Designing an antibody Fv against monooxygenase YcnE

A surface that mixes hydrophobic and charged side chains poses a chemical problem: a binder must cover the greasy groups without stripping water from charges it cannot pair. The site considered here, formed mostly by helices and strands of monooxygenase YcnE from Saezia sanguinis, is such a surface. All structures and binding effects described are computed estimates, which only experiments could confirm.

Target sequence: MTNQIIIVAALSVKPECKQEVLQFLKGLIEKSREETGNIQYNLHQSTTDANKLTFIEIWESQKAVDTHGQTPHFKAFEAFIKDKVDALSIELMQKII

Starting antibody Fv: VH: QVQLVQSGAEVKKPGASVKVSCKASGYSLLYYALSWVRQAPGQGLEWMGVIDSLGNANYAQKLQGRVTMTTDTSTSTAYMELRSLRSDDTAVYYCARLFFLYFDVWGQGTTVTVSS VL: DIQMTQSPSSLSASVGDRVTITCRASEDIDDYLSWYQQKPGKAPKLLIYAADDLETGVPSRFSGSGSGTDFTLTISSLQPEDFATYYCQQSYSGTTFGQGTKLEIK

Computed backbone of the complex, before any changes:
Amino acid sequence: MTNQIIIVAALSVKPECKQEVLQFLKGLIEKSREETGNIQYNLHQSTTDANKLTFIEIWESQKAVDTHGQTPHFKAFEAFIKDKVDALSIELMQKII
Amino acid sequence: QVQLVQSGAEVKKPGASVKVSCKASGYSLLYYALSWVRQAPGQGLEWMGVIDSLGNANYAQKLQGRVTMTTDTSTSTAYMELRSLRSDDTAVYYCARLFFLYFDVWGQGTTVTVSS
Amino acid sequence: DIQMTQSPSSLSASVGDRVTITCRASEDIDDYLSWYQQKPGKAPKLLIYAADDLETGVPSRFSGSGSGTDFTLTISSLQPEDFATYYCQQSYSGTTFGQGTKLEIK
Repeated sequence: MTNQIIIVAALSVKPECKQEVLQFLKGLIEKSREETGNIQYNLHQSTTDANKLTFIEIWESQKAVDTHGQTPHFKAFEAFIKDKVDALSIELMQKII
Repeated sequence: QVQLVQSGAEVKKPGASVKVSCKASGYSLLYYALSWVRQAPGQGLEWMGVIDSLGNANYAQKLQGRVTMTTDTSTSTAYMELRSLRSDDTAVYYCARLFFLYFDVWGQGTTVTVSS
Repeated sequence: DIQMTQSPSSLSASVGDRVTITCRASEDIDDYLSWYQQKPGKAPKLLIYAADDLETGVPSRFSGSGSGTDFTLTISSLQPEDFATYYCQQSYSGTTFGQGTKLEIK
């Protein structure tokens, strides 16, 4: 019924880093969309805070999420992003209705 | 392959502290909270607390003030430190990955013996 | 604090038997209940989540049922590898384990 996992990942990007972050995230998105278990991998900008960027992702399964977290492109994101944001939050969800 | 691998057995005297490590592989600590659960000899499972992917921890009331849980995402390792050890802290200590509201992956356990 | 009480505390059964273990919550926990199996010297292993959902890789002879305060773990045809201690866990408010049910070979 609901093996799919939705991920909402919000980044509050430091204003001076926004352009370099967007450039990096383009590559992350391309590689993530190529993964077998990825259904959706989209980046969104807040309508009230231009420095708040949010991924909304859909994965086929928990296993697909675990695999994604071990890819070279996700590990590169982890290393790149840590000094570029004021906040990072990631929440895994399942659709219930 | 998802697994949690814990540090080795410890023998401590009353009043000492112990710090147990739990190394995660096969997934990212950014996606899951991690709990610690202990089991005294011949006894059941006792939840100790949880640390979320943001580094915020919540502890069982009876352990408040004596326990600290931390993570180091650069090494994919979680830590649990229990201070002011007593003989009734002798137990096997497990780390466990929280998926939603249940523990889907467990470490192998770390035996901590507190004796004079 | 939600207390979880398992029954029986221990149980002897033969291979091929149908086994039922119960878990009672001190207040309504909806379906926020899981079951774990633990063999001597080993870590617990998740069997059932959300009261009746089977974890991946768990044999279909295991099943869970119940909601509210009364929950049941059933093993339809006991196998030699099923002799272990079983724990329920509530996750409605905090985390509490039952005291365990030891299943022994008769």

Heavy-chain residues carry the prefix H:, light-chain residues carry L:, and unprefixed residues belong to the target. Numbering is sequential along each chain. Each candidate is compared with the parent sequence, the best design up to that point.

The first candidate combines H:p.Leu30Phe in CDR-H1 with H:p.Arg97Glu in CDR-H3. The leucine rests against Phe74, Glu78 and Ile90, and the arginine forms a salt bridge with Asp66. Predicted affinity falls sharply, and no reliable complex emerges. Glutamate would probably repel Asp66, although the larger ring could also contribute.

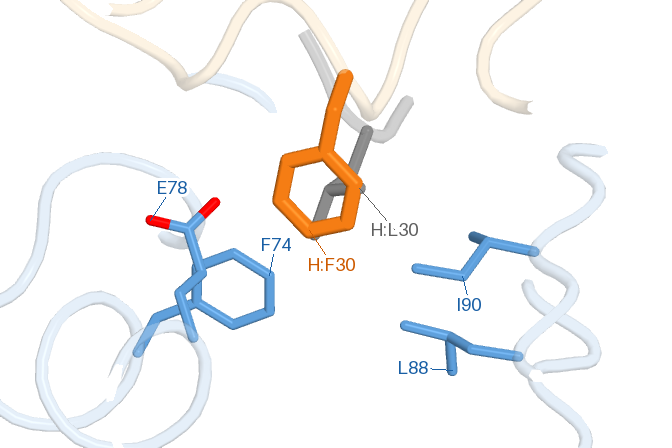
H:p.Leu30Phe is overlaid on the parent's pose near Phe74, Glu78, Leu88 and Ile90, with the old side chain gray, the new one orange and the target blue. Dashes in these pictures mark polar contacts in a single prediction; a bond that most other predictions lack is treated as absent in the text.

H:p.Leu54Ile alters a CDR-H2 residue lying against Ser89. The candidate ranks about the same and is set aside. Isoleucine only grazes Leu88 and Ser89, suggesting that a close fit here is not essential.

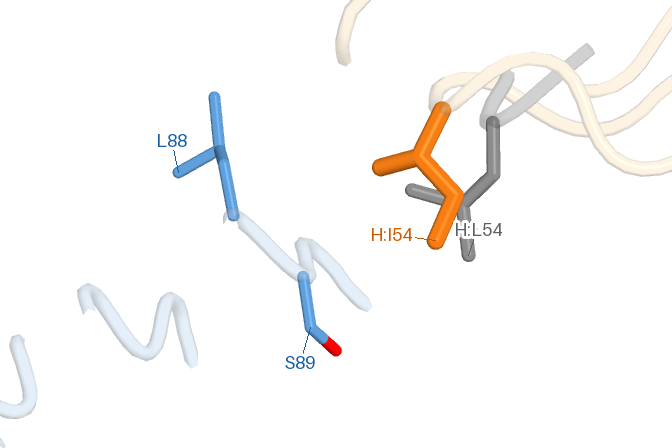
H:p.Leu54Ile is shown beside Leu88 and Ser89.

Next, H:p.Leu30Asn accompanies H:p.Tyr32Arg. The leucine contacts Phe74, Glu78 and Ile90, while the tyrosine hydrogen-bonds to Asp66 and leans on Leu92. By the model, this candidate is much less likely to bind, and its placement is uncertain. Both substitutions put more polar groups against hydrophobic surface, so either could be responsible.

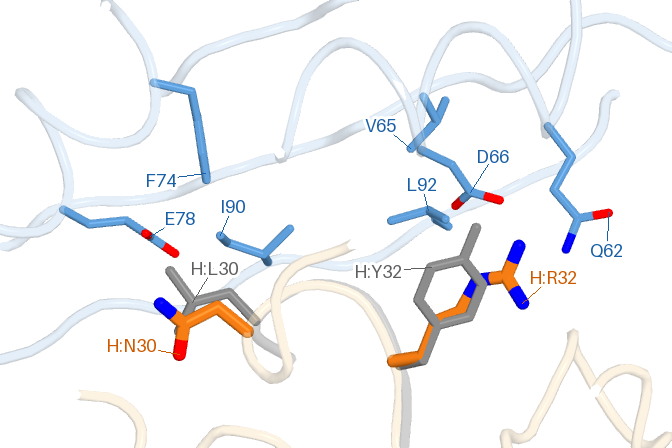
H:p.Leu30Asn and H:p.Tyr32Arg are overlaid on the parent's pose near Asp66, Phe74, Ile90 and Leu92.

H:p.Phe99Ala removes a CDR-H3 ring that touches Ile5 and Gln62. Predicted affinity hardly moves, so the parent sequence stays. Alanine just brushes Gln62, and H:Leu30 picks up Leu88. The ring appears dispensable in this setting.

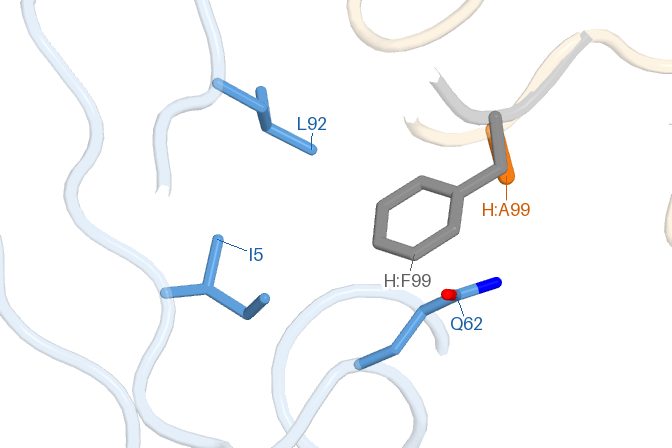
H:p.Phe99Ala is shown with Ile5, Gln62 and Leu92.

H:p.Arg97Lys exchanges the salt-bridge partner of Asp66 for another cation. The candidate ranks far worse, with no dependable binding geometry. Charge alone seems insufficient: lysine is shorter and lacks the flat guanidinium group that can donate paired hydrogen bonds to a carboxylate.

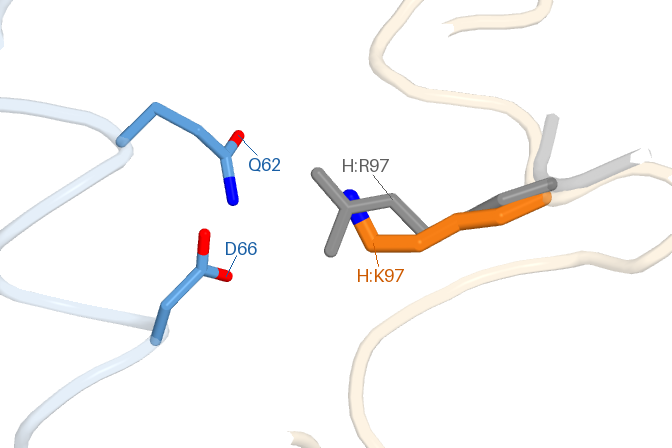
H:p.Arg97Lys is shown with Gln62 and Asp66.

With H:p.Phe99Leu, the ring against Ile5 and Gln62 becomes a branched aliphatic group. Predicted affinity falls steeply, and the model cannot settle on a complex. Since alanine is tolerated, loss of the ring cannot be the whole reason. Leucine's shape may fit badly, but the contacts offer no explanation.

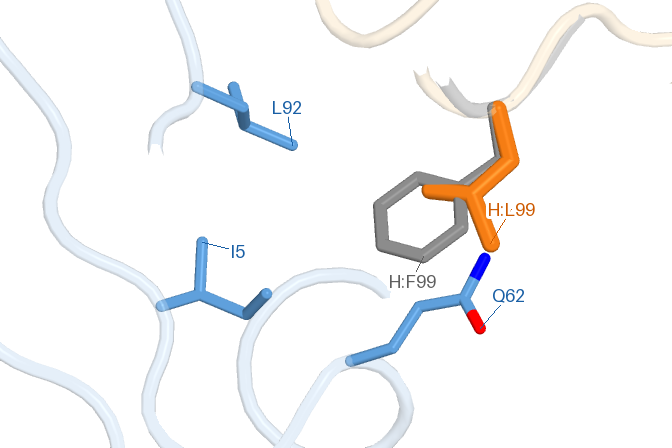
H:p.Phe99Leu is overlaid on the parent's pose near Ile5, Gln62 and Leu92.

H:p.Tyr31Ile changes a CDR-H1 residue nestled among Ile7, Val65, His68, Phe74, Ile90 and Leu92. Predicted affinity rises, and this candidate becomes the parent sequence. Isoleucine keeps only Val65, Phe74 and Leu92, but its neighbors adjust. H:Leu30 trades Glu78 for Leu88, H:Tyr32 reaches Val65, and H:Ser53 hydrogen-bonds to the Ile90 backbone. This largely hydrophobic pocket may favor a side chain with no hydroxyl to bury.

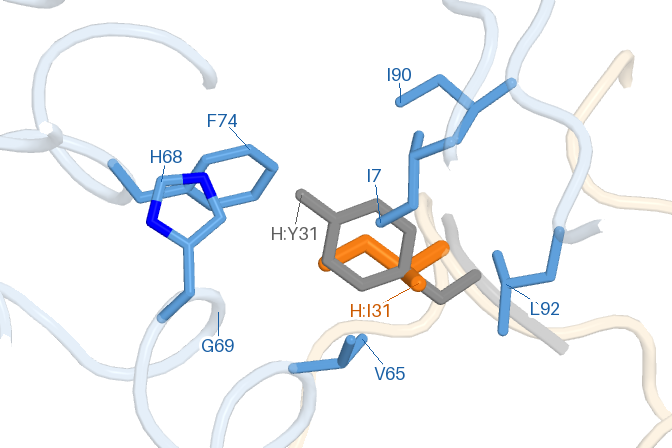
H:p.Tyr31Ile is shown among Ile7, Val65, His68, Phe74, Ile90 and Leu92.

H:p.Leu30Arg places a charge where leucine now meets Phe74, Leu88 and Ile90. The model finds binding much less likely and gives no trustworthy arrangement. Even with Glu78 nearby, a long cation probably suits this hydrophobic patch poorly.

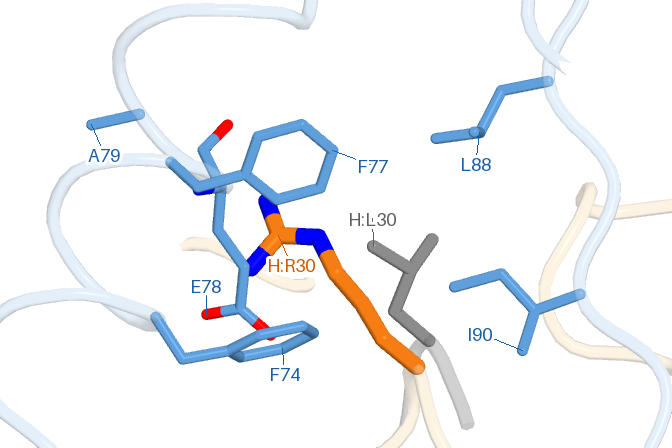
H:p.Leu30Arg is overlaid on the parent's pose near Phe74, Glu78, Leu88 and Ile90.

L:p.Tyr32Asp affects a CDR-L1 residue with no persistent target contact. The candidate ranks better and is carried forward. The aspartate makes no lasting contact either, although H:Leu30 regains Glu78. The effect is presumably indirect, and the contacts do not reveal its cause.

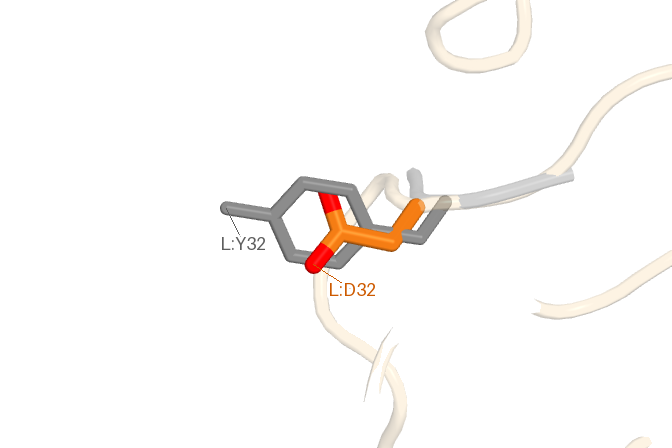
L:p.Tyr32Asp is shown with no target residue close enough to draw.

Another candidate pairs H:p.Ile31Trp with H:p.Phe100Tyr. The isoleucine touches Val65, Phe74 and Leu92, and the CDR-H3 phenylalanine covers Ile5, Leu92, Met93 and Gln94. Predicted affinity falls a long way, leaving the binding mode unresolved. Tryptophan may overfill the pocket, or the added hydroxyl at H:100 may be unwelcome; the effects cannot be separated.

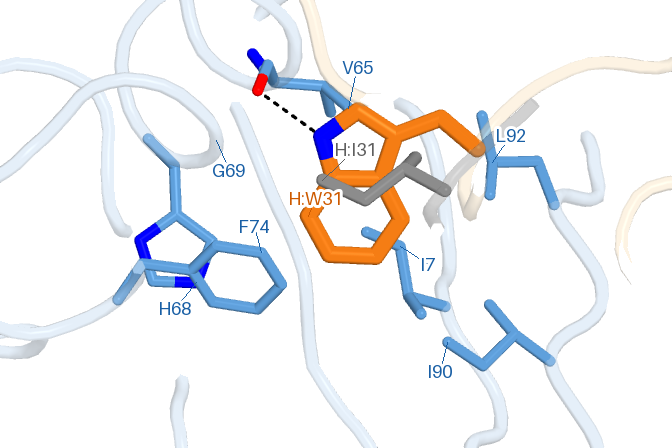
H:p.Ile31Trp is shown among Ile7, Val65, His68, Phe74, Ile90 and Leu92.

H:p.Ser28Thr adds a methyl group to a CDR-H1 residue that contacts Gly69 and Phe74 and hydrogen-bonds to Glu78. The result ranks far worse. Threonine retains all these interactions, so the contacts leave the loss unexplained. Its branching might strain the loop.

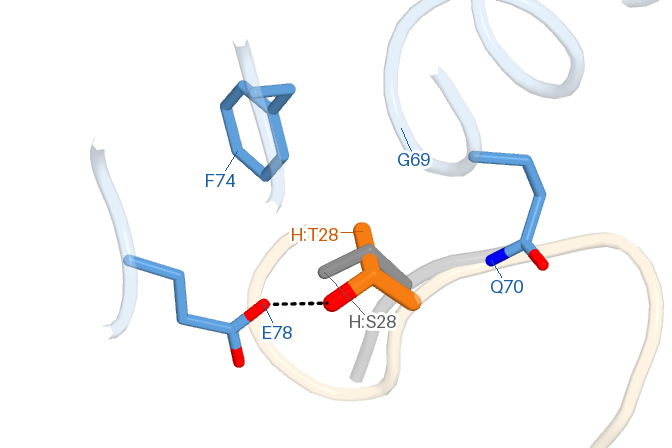
H:p.Ser28Thr is shown with Gly69, Gln70, Phe74 and Glu78.

H:p.Gly26Asn comes together with H:p.Phe99Ser. The CDR-H1 glycine skims Asp66 and Gln70, while the phenylalanine lies on Ile5, Gln62 and Leu92. Binding becomes much less likely by the model, which yields no credible complex. The loop may need glycine's backbone freedom, or serine may be too polar for its neighbors, but neither substitution is tested alone.

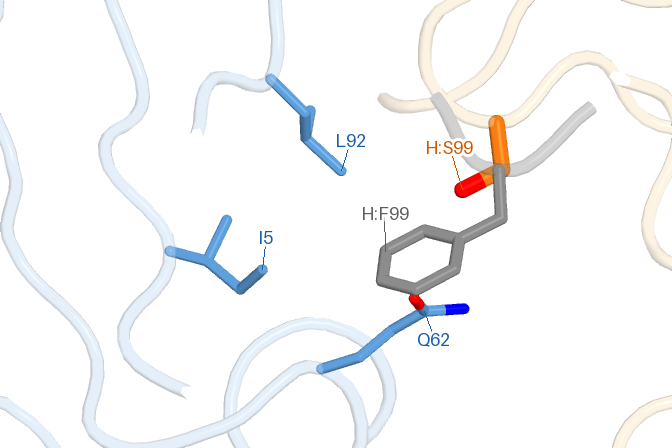
H:p.Phe99Ser is shown with Ile5, Gln62 and Leu92.

H:p.Leu54Ala shortens the side chain now resting on Leu88 and Ser89. The candidate ranks far worse and has no well-defined position on the target. Lost hydrophobic contact could matter in this parent sequence, though that is a tentative reading given how little contact isoleucine needs.

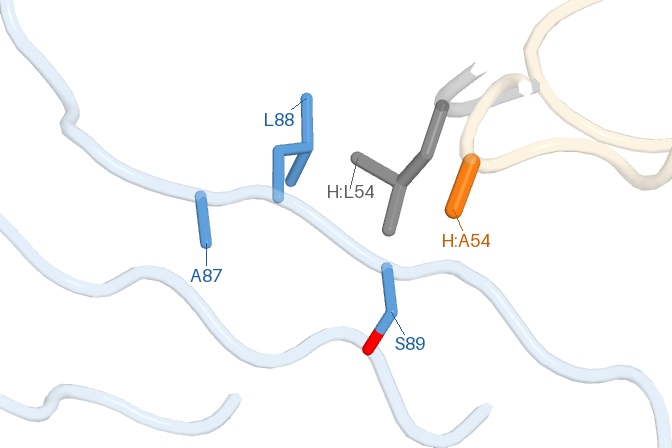
H:p.Leu54Ala is overlaid on the parent's pose near Ala87, Leu88 and Ser89.

H:p.Leu30Asn now appears alone, replacing the leucine against Phe74, Glu78, Leu88 and Ile90. Predicted affinity falls heavily, and the docking is unreliable. Asparagine is close to leucine in size, so polarity is the likely problem. This substitution could account for the earlier loss when paired with H:p.Tyr32Arg.

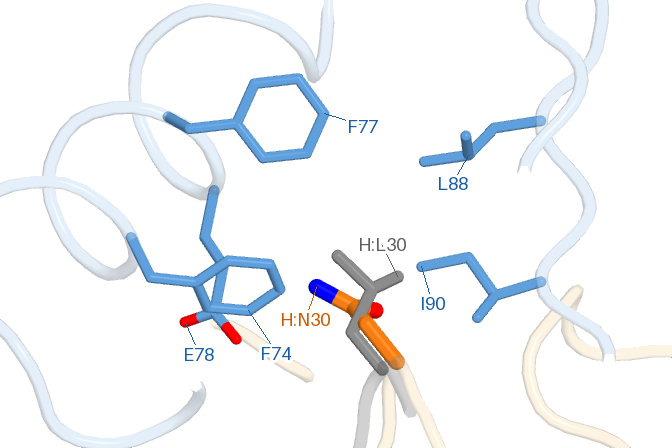
H:p.Leu30Asn is overlaid on the parent's pose near Phe74, Glu78, Leu88 and Ile90.

H:p.Leu54Glu brings an acid to the position facing Leu88 and Ser89. By the model, the candidate is far less likely to bind, and no convincing complex forms. A carboxylate here would probably lose water without finding a compensating charge.

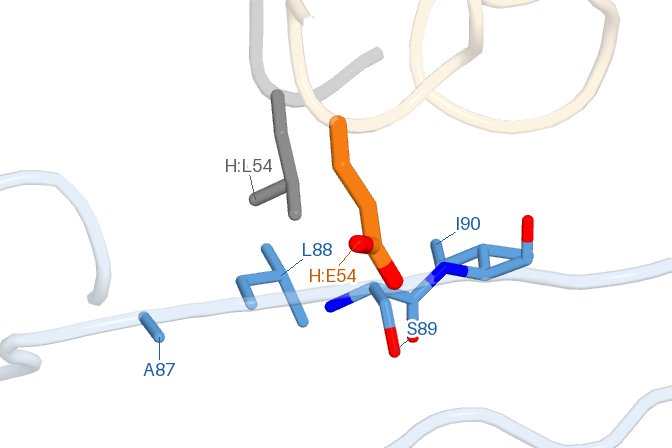
H:p.Leu54Glu is overlaid on the parent's pose near Ala87, Leu88, Ser89 and Ile90.

H:p.Ile31Phe is combined with H:p.Phe100Leu. The isoleucine contacts Val65, Phe74 and Leu92, and the outgoing phenylalanine spans Ile5, Leu92, Met93 and Gln94. Predicted affinity rises, and both substitutions enter the parent sequence. H:Phe31 keeps the isoleucine's partners and adds Ile7, His68, Gly69 and Ile90, while H:Leu100 retains just Met93 and Gln94. Nearby, H:Leu30 loses Leu88 and H:Tyr32 loses Val65. Filling the pocket with a ring that lacks a hydroxyl is a plausible reason, but the credit belongs to the pair.

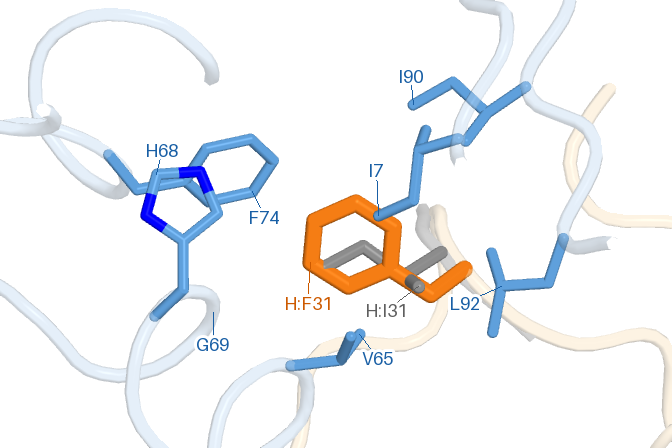
H:p.Ile31Phe is shown among Ile7, Val65, His68, Gly69, Phe74, Ile90 and Leu92.

H:p.Leu54Ala returns in this new background, again removing the leucine against Leu88 and Ser89. The candidate ranks about level with the parent sequence and is not kept. Alanine makes only glancing contact with Leu88. The contrast with its earlier result suggests that a better-anchored interface depends less on this position.

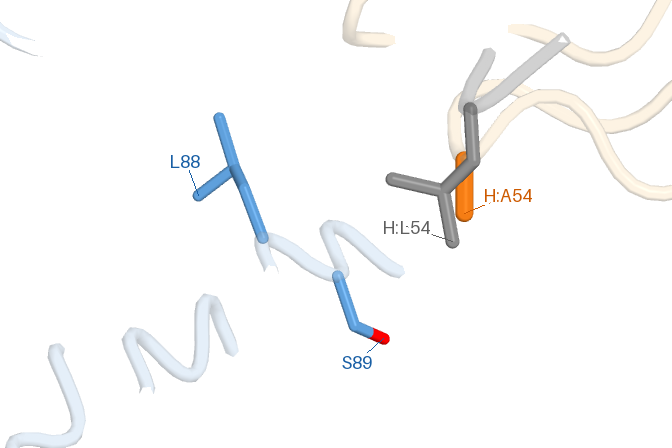
H:p.Leu54Ala is shown beside Leu88 and Ser89.

The best design overall carries H:p.Tyr31Phe, H:p.Phe100Leu and L:p.Tyr32Asp. It ranks far better than the starting design, and its interface is predicted with confidence.

Final sequence: VH: QVQLVQSGAEVKKPGASVKVSCKASGYSLLFYALSWVRQAPGQGLEWMGVIDSLGNANYAQKLQGRVTMTTDTSTSTAYMELRSLRSDDTAVYYCARLFLLYFDVWGQGTTVTVSS VL: DIQMTQSPSSLSASVGDRVTITCRASEDIDDDLSWYQQKPGKAPKLLIYAADDLETGVPSRFSGSGSGTDFTLTISSLQPEDFATYYCQQSYSGTTFGQGTKLEIK

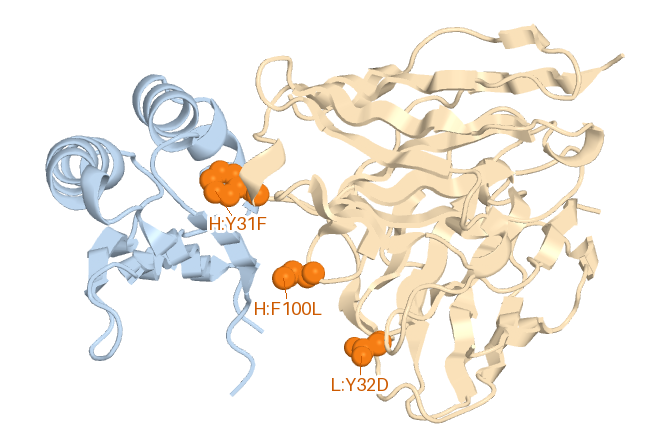
The whole final complex shows the target in pale blue and the binder in pale orange, with side chains that differ from the start as orange spheres.

The predictions favor an interface carried by the heavy chain, with a hydrophobic anchor beside a specific polar contact. At H:31, the pocket lined by Ile7, Val65, Phe74, Ile90 and Leu92 suits a nonpolar side chain, with phenylalanine in the best design alongside H:Leu100 against Met93 and Gln94. H:30 favors leucine against Phe74. Asp66 is best served by arginine at H:97, with H:Tyr32 supplying a hydrogen bond. Away from the interface, aspartate is preferred to tyrosine at L:32.

The predictions argue against asparagine or arginine at H:30, lysine at H:97, threonine at H:28, glutamate at H:54 and leucine at H:99. Tryptophan at H:31 is suspect, though it appears only in a pair. Alanine can be tolerated at H:54 and H:99, but such tolerance may depend on the rest of the sequence.